# Side-chain swaps in a minibinder against ScpB

The target is the SMC-Scp complex subunit ScpB from Atribacterota.

Target sequence: MLQNLLEGLLFSSPHPVSLGEMERVTGRNEEEILHALQELKQSYEAREGALAIRRVGKKWQMIVRPQYGALLRERLRRSFSRTLSRSALETLAIVSLYQPVTKVDIDLRRGVDSTQALRTLLRTGLVTVCGRSSAPGRPFLYRVTEKFFQTFGLEGEEELEKLKRLLGEKGYGTAQQIPGPGRSGLAEKM

Starting binder: MKEKDLTPEEKEILKEFRKNEKEALKTAKKVLSKEDYKEFYKEYFGPDQKELELSEVRKYNRLRQ

Folding the sequences together gives this model.
């Protein structure tokens, strides 16, 4: 029960989650939460799927495993013919997987500032703004464009949907799934 | 650096960047309030960013090679 609640919280959160927030949501103490997080992390490792749970400082986060992120980046690299820097490719992959997504969320996933990369993606026509988040600060939300899909092709879209299904199909051992930030709204909105 | 100093290939990239900028700003006007649009424009396409435009074109062209 505690593991399932933490799993749902991590899955639905666009940011690393603090132990304090987990305590507030679950009503459990730090020791119980840490034990449940370690068990949850171990279970994800045993699944050998696309998702993993990692600690980022004092916070915790559900991520796409690096090898699956690398696969998407490799497909994007082939589609974009060395026209984008590694930083821009990483940013593009995150936007394509987690759109609508804020720059704050992109930076957290990359561990570095993405302003330059986003400017490049805006100027190449691969990413655009789609609104503001309701989160504090009301940061801008970004999505990929029709040009991204035209460049990436139908195979790229199928691969993106396959990755999204892997994220949802692994289940989290819960009766309820809370969708993460990574829904693809671009194909329906273009 | 000035726009006239760009190679023909870089000038084509600049033309494409400006076309894509117009499309991004058109989308931003549709989805953002006037105040939010001004903030978005200033962050990515305002006068301070124009100085970076040409260096970004040059970097982009270098990656294509």
């Amino acid at each position: 029960m505690l593991q399932n609640l933490l799993e749902g919280l991590l899955f639905s959160s666009p940011h690393p989650v603090s132990l304090g927030e987990m305590e507030r949501v679950t009503g459990r103490n730090e020791e119980e939460i840490l034990h449940a997080l370690q068990e949850l992390k171990q279970s994800y490792e045993a699944r050998e799927g696309a998702l993993a749970i990692r600690r980022v400082g004092k916070k915790w986060q559900m991520i796409v495993r690096p090898q699956y992120g690398a696969l998407l980046r490799e497909r994007l690299r082939r589609s974009f013919s060395r026209t984008l820097s590694r930083s821009a490719l990483e940013t593009l992959a995150i936007v394509s997987l987690y759109q609508p997504v804020t720059k704050v969320d992109i930076d957290l996933r990359r561990g570095v500032d993405s302003t330059q990369a986003l400017r490049t993606l805006l100027r190449t026509g691969l990413v655009t703004v789609c609104g503001r988040s309701s989160a504090p600060g009301r940061p801008f939300l970004y999505r990929v464009t029709e040009k991204f899909f035209q460049t990436f092709g139908l195979e790229g879209e199928e691969e993106l949907e396959k990755l999204k299904r892997l994220l949802g199909e692994k289940g989290y051992g819960t009766a309820q799934q809370i969708p993460g930030p990574g829904r693809s709204g671009l194909a329906e909105k273009m | 650096m000035k726009e006239k100093d760009l190679t023909p290939e870089e000038k084509e990239i600049l033309k494409e960047f400006r076309k894509n900028e117009k499309e991004a700003l058109k989308t931003a006007k549709k989805v953002l309030s006037k105040e939010d649009y001004k903030e978005f424009y200033k962050e990515y396409f305002g006068p301070d960013q124009k100085e970076l435009e040409l260096s970004e074109v040059r970097k982009y062209n270098r990656l294509r090679q």

All structures, and all verdicts on whether a swap helps, harms or preserves binding, are computed rather than measured.

## E53M

The swap E53M, in binder helix 3, is predicted to leave binding essentially unchanged. Methionine rests against target R123 as glutamate does, which suggests that this contact does not need a negative charge. The starting design remains the current lead.

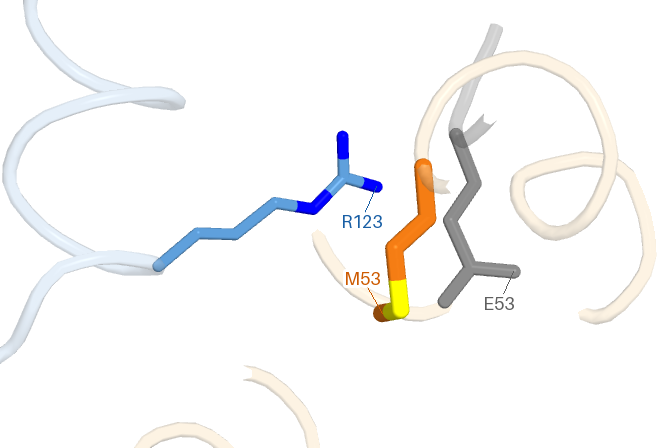
E53M beside target R123, with the old side chain in gray, the new one in orange and target residues in blue. The close-ups each come from a single predicted structure, whose polar contacts are dashed; a bond that most other predictions lack is treated as absent in the text.

## N20L/L32Y

This candidate is predicted to weaken binding severely. In the lead, N20 on helix 1 hydrogen-bonds to the backbone of target R123 and T124, while the loop residue L32 lies against target V129, G131 and F140. A leucine side chain cannot make those hydrogen bonds, and tyrosine may crowd the loop site. The candidate has no reliable bound structure, however, and neither swap can be singled out.

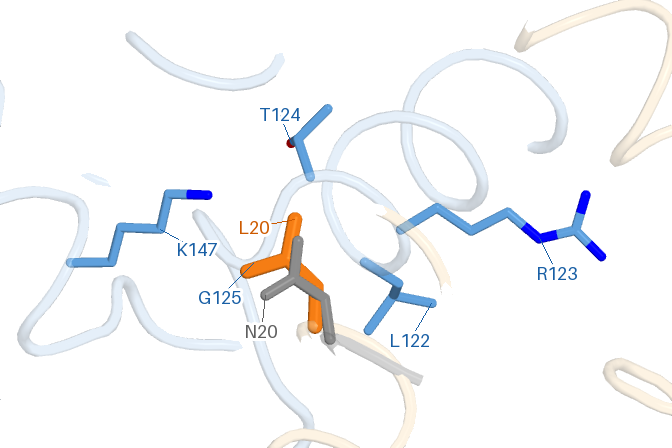
N20L, overlaid on the lead's pose, near target R123, T124 and G125.

## E39P/Q65M

Together, E39P and Q65M are predicted to destabilize the complex. Proline gives up the salt bridge from binder E39 to target R132 and the contact with target F140, and it may also distort helix 2. At the binder's C-terminus, methionine only grazes target R82, where glutamine has no lasting contact.

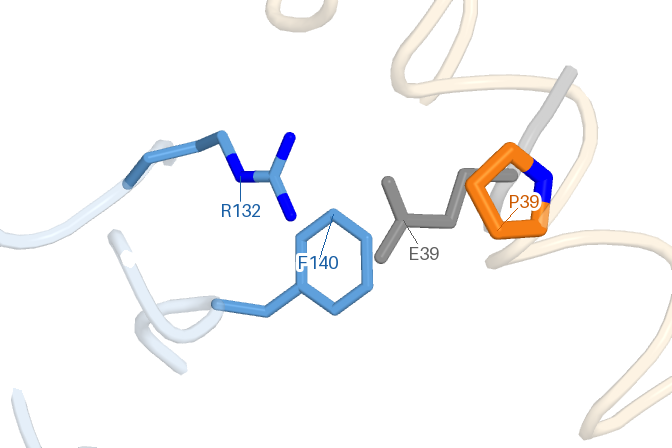
E39P with target R132 and F140.

## F17E

Weaker binding is predicted for F17E, in helix 1. Phenylalanine lies against target R123, whereas glutamate pairs with target R82 and the binder shifts. Binder N20 and E56 both lose their polar links to R123, so the new salt bridge appears to cost more than it returns.

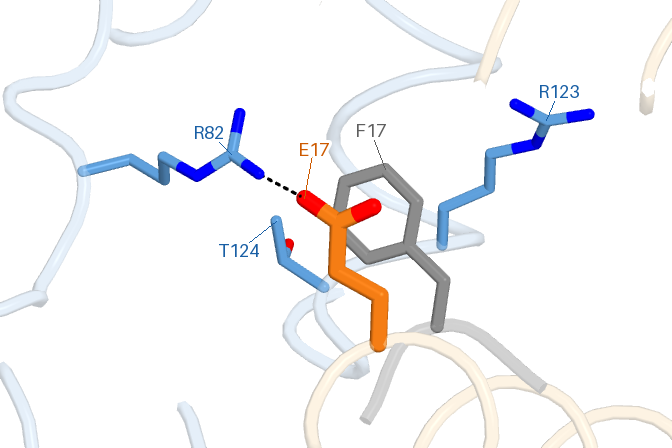
F17E among target R82, R123 and T124.

## L52K

The helix 3 swap L52K is predicted to strengthen binding. Leucine only brushes target R119, and lysine makes no consistent target contact in this model, so direct contacts do not explain the gain. The effect may be indirect: binder Y44 now reaches target L118, and both Y44 and Q49 of the binder gain backbone hydrogen bonds with R119. This candidate becomes the current lead.

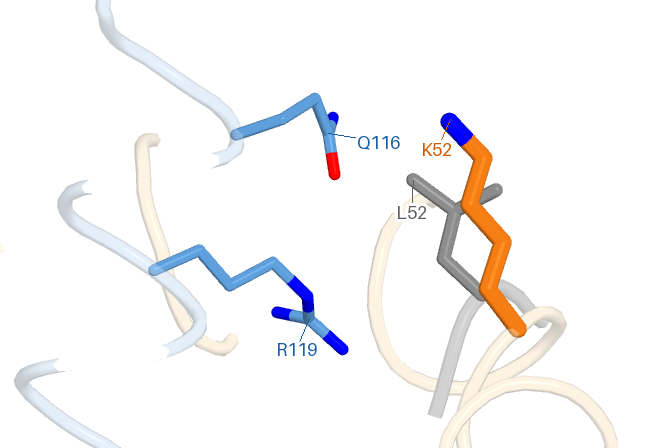
L52K near target Q116 and R119.

## Y44W/Q49D

This pair is predicted to stabilize the complex. On helix 2, tryptophan keeps tyrosine's contacts with target L118, R119 and L122, still hydrogen-bonds to target Y142, and extends to target T115. On helix 3, aspartate replaces glutamine's hydrogen bond with salt bridges to target R119 and R123. A broader ring and a complementary charge both plausibly help, though their shares cannot be separated. Both swaps are carried forward.

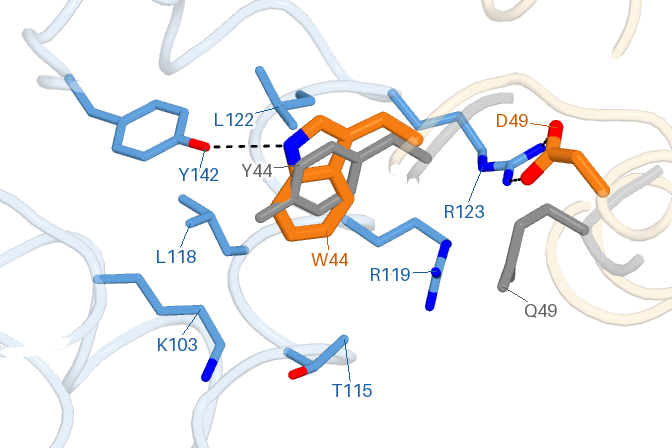
Y44W/Q49D with target T115, L118, R119, L122, R123 and Y142.

## D36W/W44Y

The helix 2 swaps D36W/W44Y are predicted to destabilize the complex greatly, and the binder cannot be placed with confidence. Tryptophan removes the charge with which binder D36 pairs with target R132 and R138. Since earlier leads accommodate tyrosine at 44, D36W is the likelier cause, although it is not tested alone.

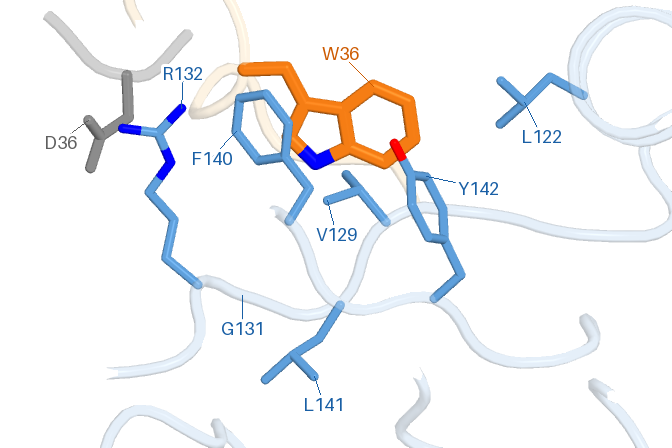
D36W, overlaid on the lead's pose, near target R132 and F140.

## N20R/F40V

For N20R/F40V, binding is predicted to weaken sharply, again without a dependable bound structure. Arginine is probably too long to reproduce the hydrogen bonds from binder N20 to the target backbone. Valine on helix 2 may be too small to cover target V129 and F140 as phenylalanine does. Either loss could be responsible.

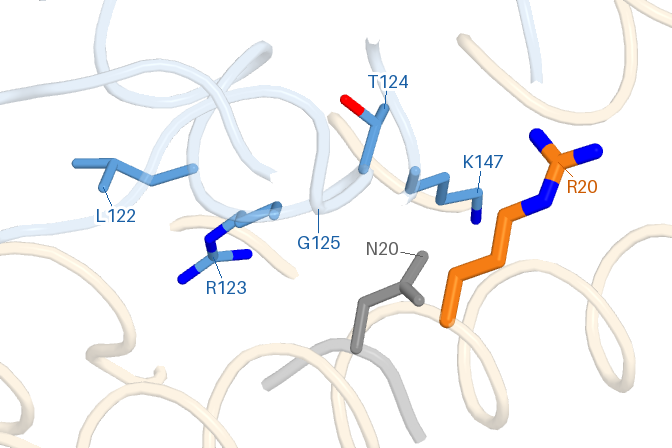
N20R near target R123, T124, G125 and K147.

## A28M

On its own, A28M in helix 1 is predicted to destabilize the complex substantially. Methionine makes fuller contact with target V129 than alanine does, but binder T27 loses target T128, binder V31 loses V129, and binder E56 loses its salt bridge to target R123. The longer side chain seems to prop the surfaces apart.

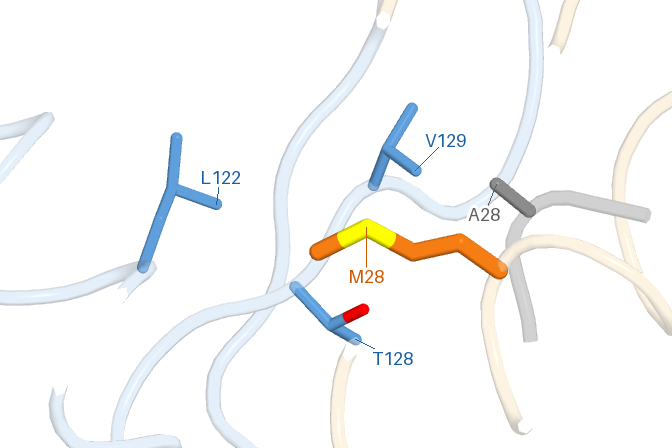
A28M with target L122, T128 and V129.

## F17Y

Adding a hydroxyl through F17Y is predicted to weaken binding. Either ring rests on target R123, and binder W44 even gains a backbone hydrogen bond with that arginine. The contacts offer no clear reason for the decline.

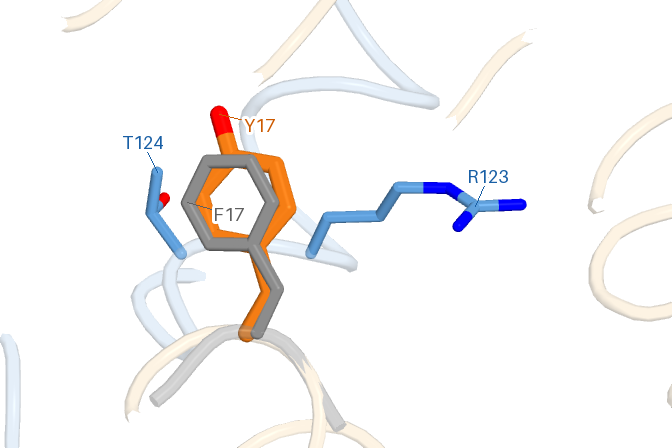
F17Y beside target R123 and T124.

## A24L/E56D

The candidate A24L/E56D is predicted to strengthen binding. Where alanine on helix 1 scarcely reaches target T128, leucine settles against target L122 and T128, apparently filling spare room. On helix 3, the shorter aspartate keeps the salt bridge to target R123 and adds a hydrogen bond to target Q116. Either swap could account for the gain, which comes despite lost packing at binder T27 and E39. Both enter the current lead.

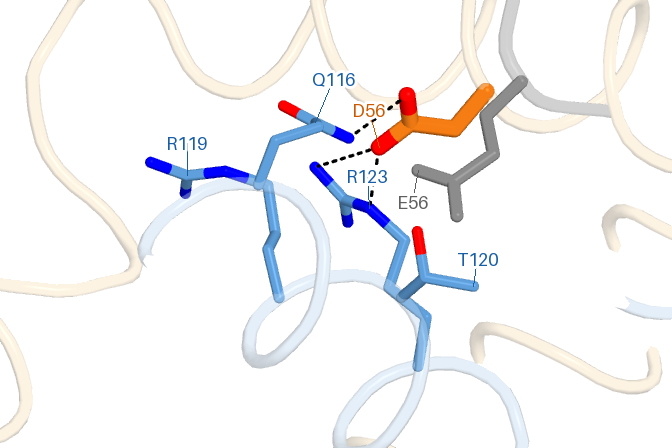
E56D among target Q116, R119, T120 and R123.

## L24H/K52W

Much weaker binding is predicted for L24H/K52W. Histidine retains leucine's contacts and adds hydrogen bonds to target T128 and the backbone of target L122, but these may not repay the cost of burying a polar ring. Binder K52, which in the lead now lies against target R119 despite their like charges, gives way to a tryptophan that only skims target R123. The two effects cannot be told apart.

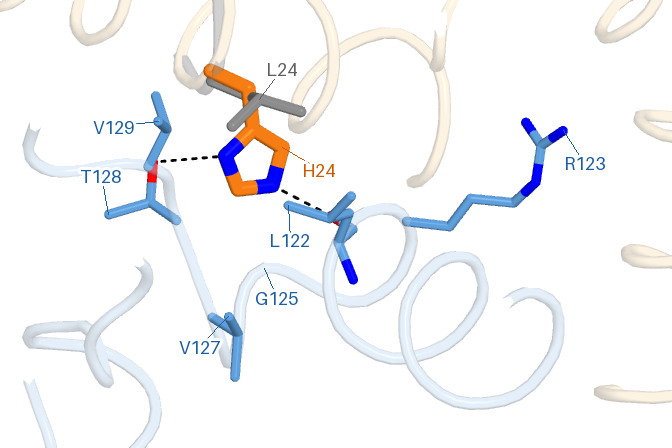
L24H with target L122 and T128.

## F17Y/D56S

Combining F17Y with D56S is predicted to destabilize the complex. Tyrosine stays against target R123, while serine forfeits aspartate's salt bridge to that residue and its hydrogen bond to target Q116. Those losses look unfavorable, but F17Y alone already sets back an earlier lead, so the cost of serine is uncertain.

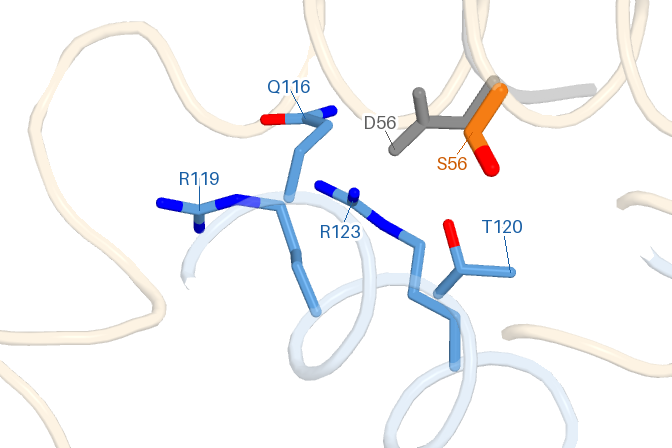
D56S near target Q116, T120 and R123.

## L24Y/K52L

Binding is predicted to hold steady with L24Y/K52L. Tyrosine keeps the contact with target L122 but not with target T128, and leucine at 52 only brushes target R119 and R123. New contacts from binder N20 to R123 and from binder F40 to target Y142 may compensate, or the two swaps may offset each other. The lead is unchanged.

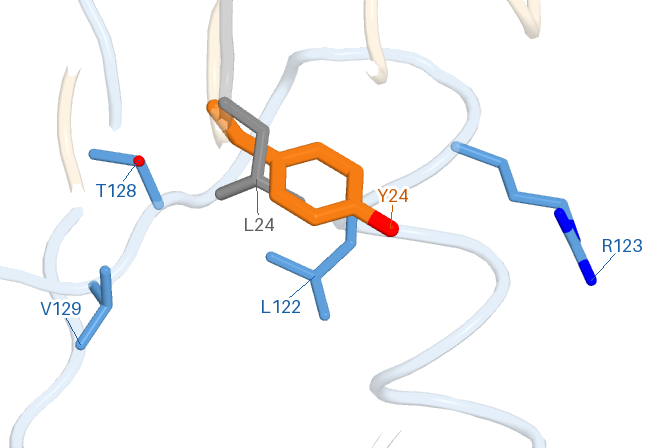
L24Y with target L122, R123 and T128.

## D56E/Y60L

These helix 3 swaps are predicted to leave the complex about as stable as before. Glutamate hydrogen-bonds to target T120 instead of Q116 and touches target R123 without a salt bridge. Leucine keeps tyrosine's contact with target T83 but loses target T124. This region appears to tolerate some rearrangement, and neither swap is kept.

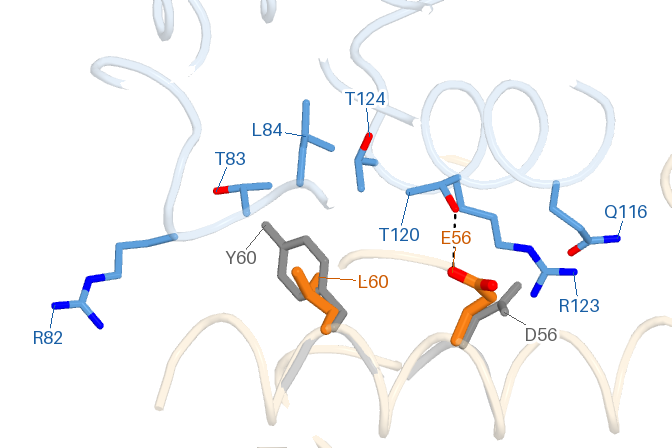
D56E/Y60L with target T83, Q116, T120, R123 and T124.

## E39N/F40W

Little change in binding is predicted for E39N/F40W, in helix 2. Asparagine loses the salt bridge to target R132, while tryptophan preserves the packing against target V129 and F140 and adds a hydrogen bond to target Y142. Loss and gain may roughly cancel, and the current lead stands.

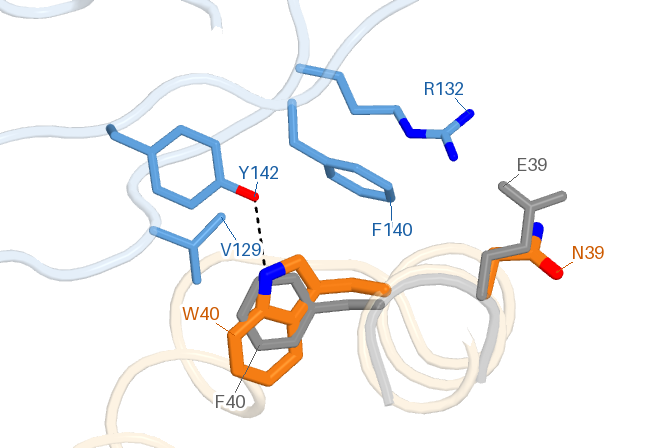
E39N/F40W with target V129, R132, F140 and Y142.

## A24L/Y44W/Q49D/L52K/E56D

The best design overall carries these five swaps. It is predicted to bind far more strongly than the starting binder, and its interface is modelled with confidence.

Final binder: MKEKDLTPEEKEILKEFRKNEKELLKTAKKVLSKEDYKEFYKEWFGPDDKEKELSDVRKYNRLRQ

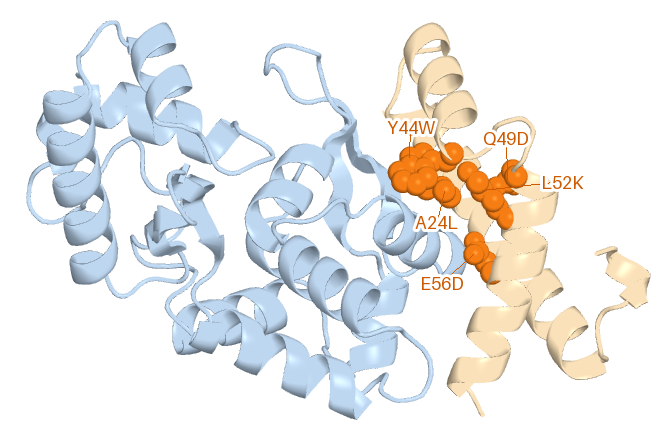
The final complex, with the target in pale blue, the binder in pale orange and side chains that differ from the start as orange spheres.

## What ScpB wants from a binder

The predictions favor nonpolar side chains over target L118, L122, V129 and F140. The binder supplies leucine at 24, V31 and L32, an aromatic ring at 40, and a tryptophan at 44 that also hydrogen-bonds to target Y142.

Around this patch, they favor acidic groups facing the target's basic residues: binder D36 and E39 toward target R132, binder D49 and D56 toward target R123, and binder E16 toward target K147. They also favor keeping binder F17 against R123, N20 for its hydrogen bonds to the target backbone, and a small residue at 28. Lysine is preferred at 52, perhaps indirectly, while binder positions 53 and 60 appear more tolerant.

The predictions argue against glutamate or tyrosine at 17 and methionine at 28. With less certainty, because these swaps come in pairs, they also discourage replacing binder N20 or D36, or placing histidine at 24, proline at 39, valine at 40 or tryptophan at 52.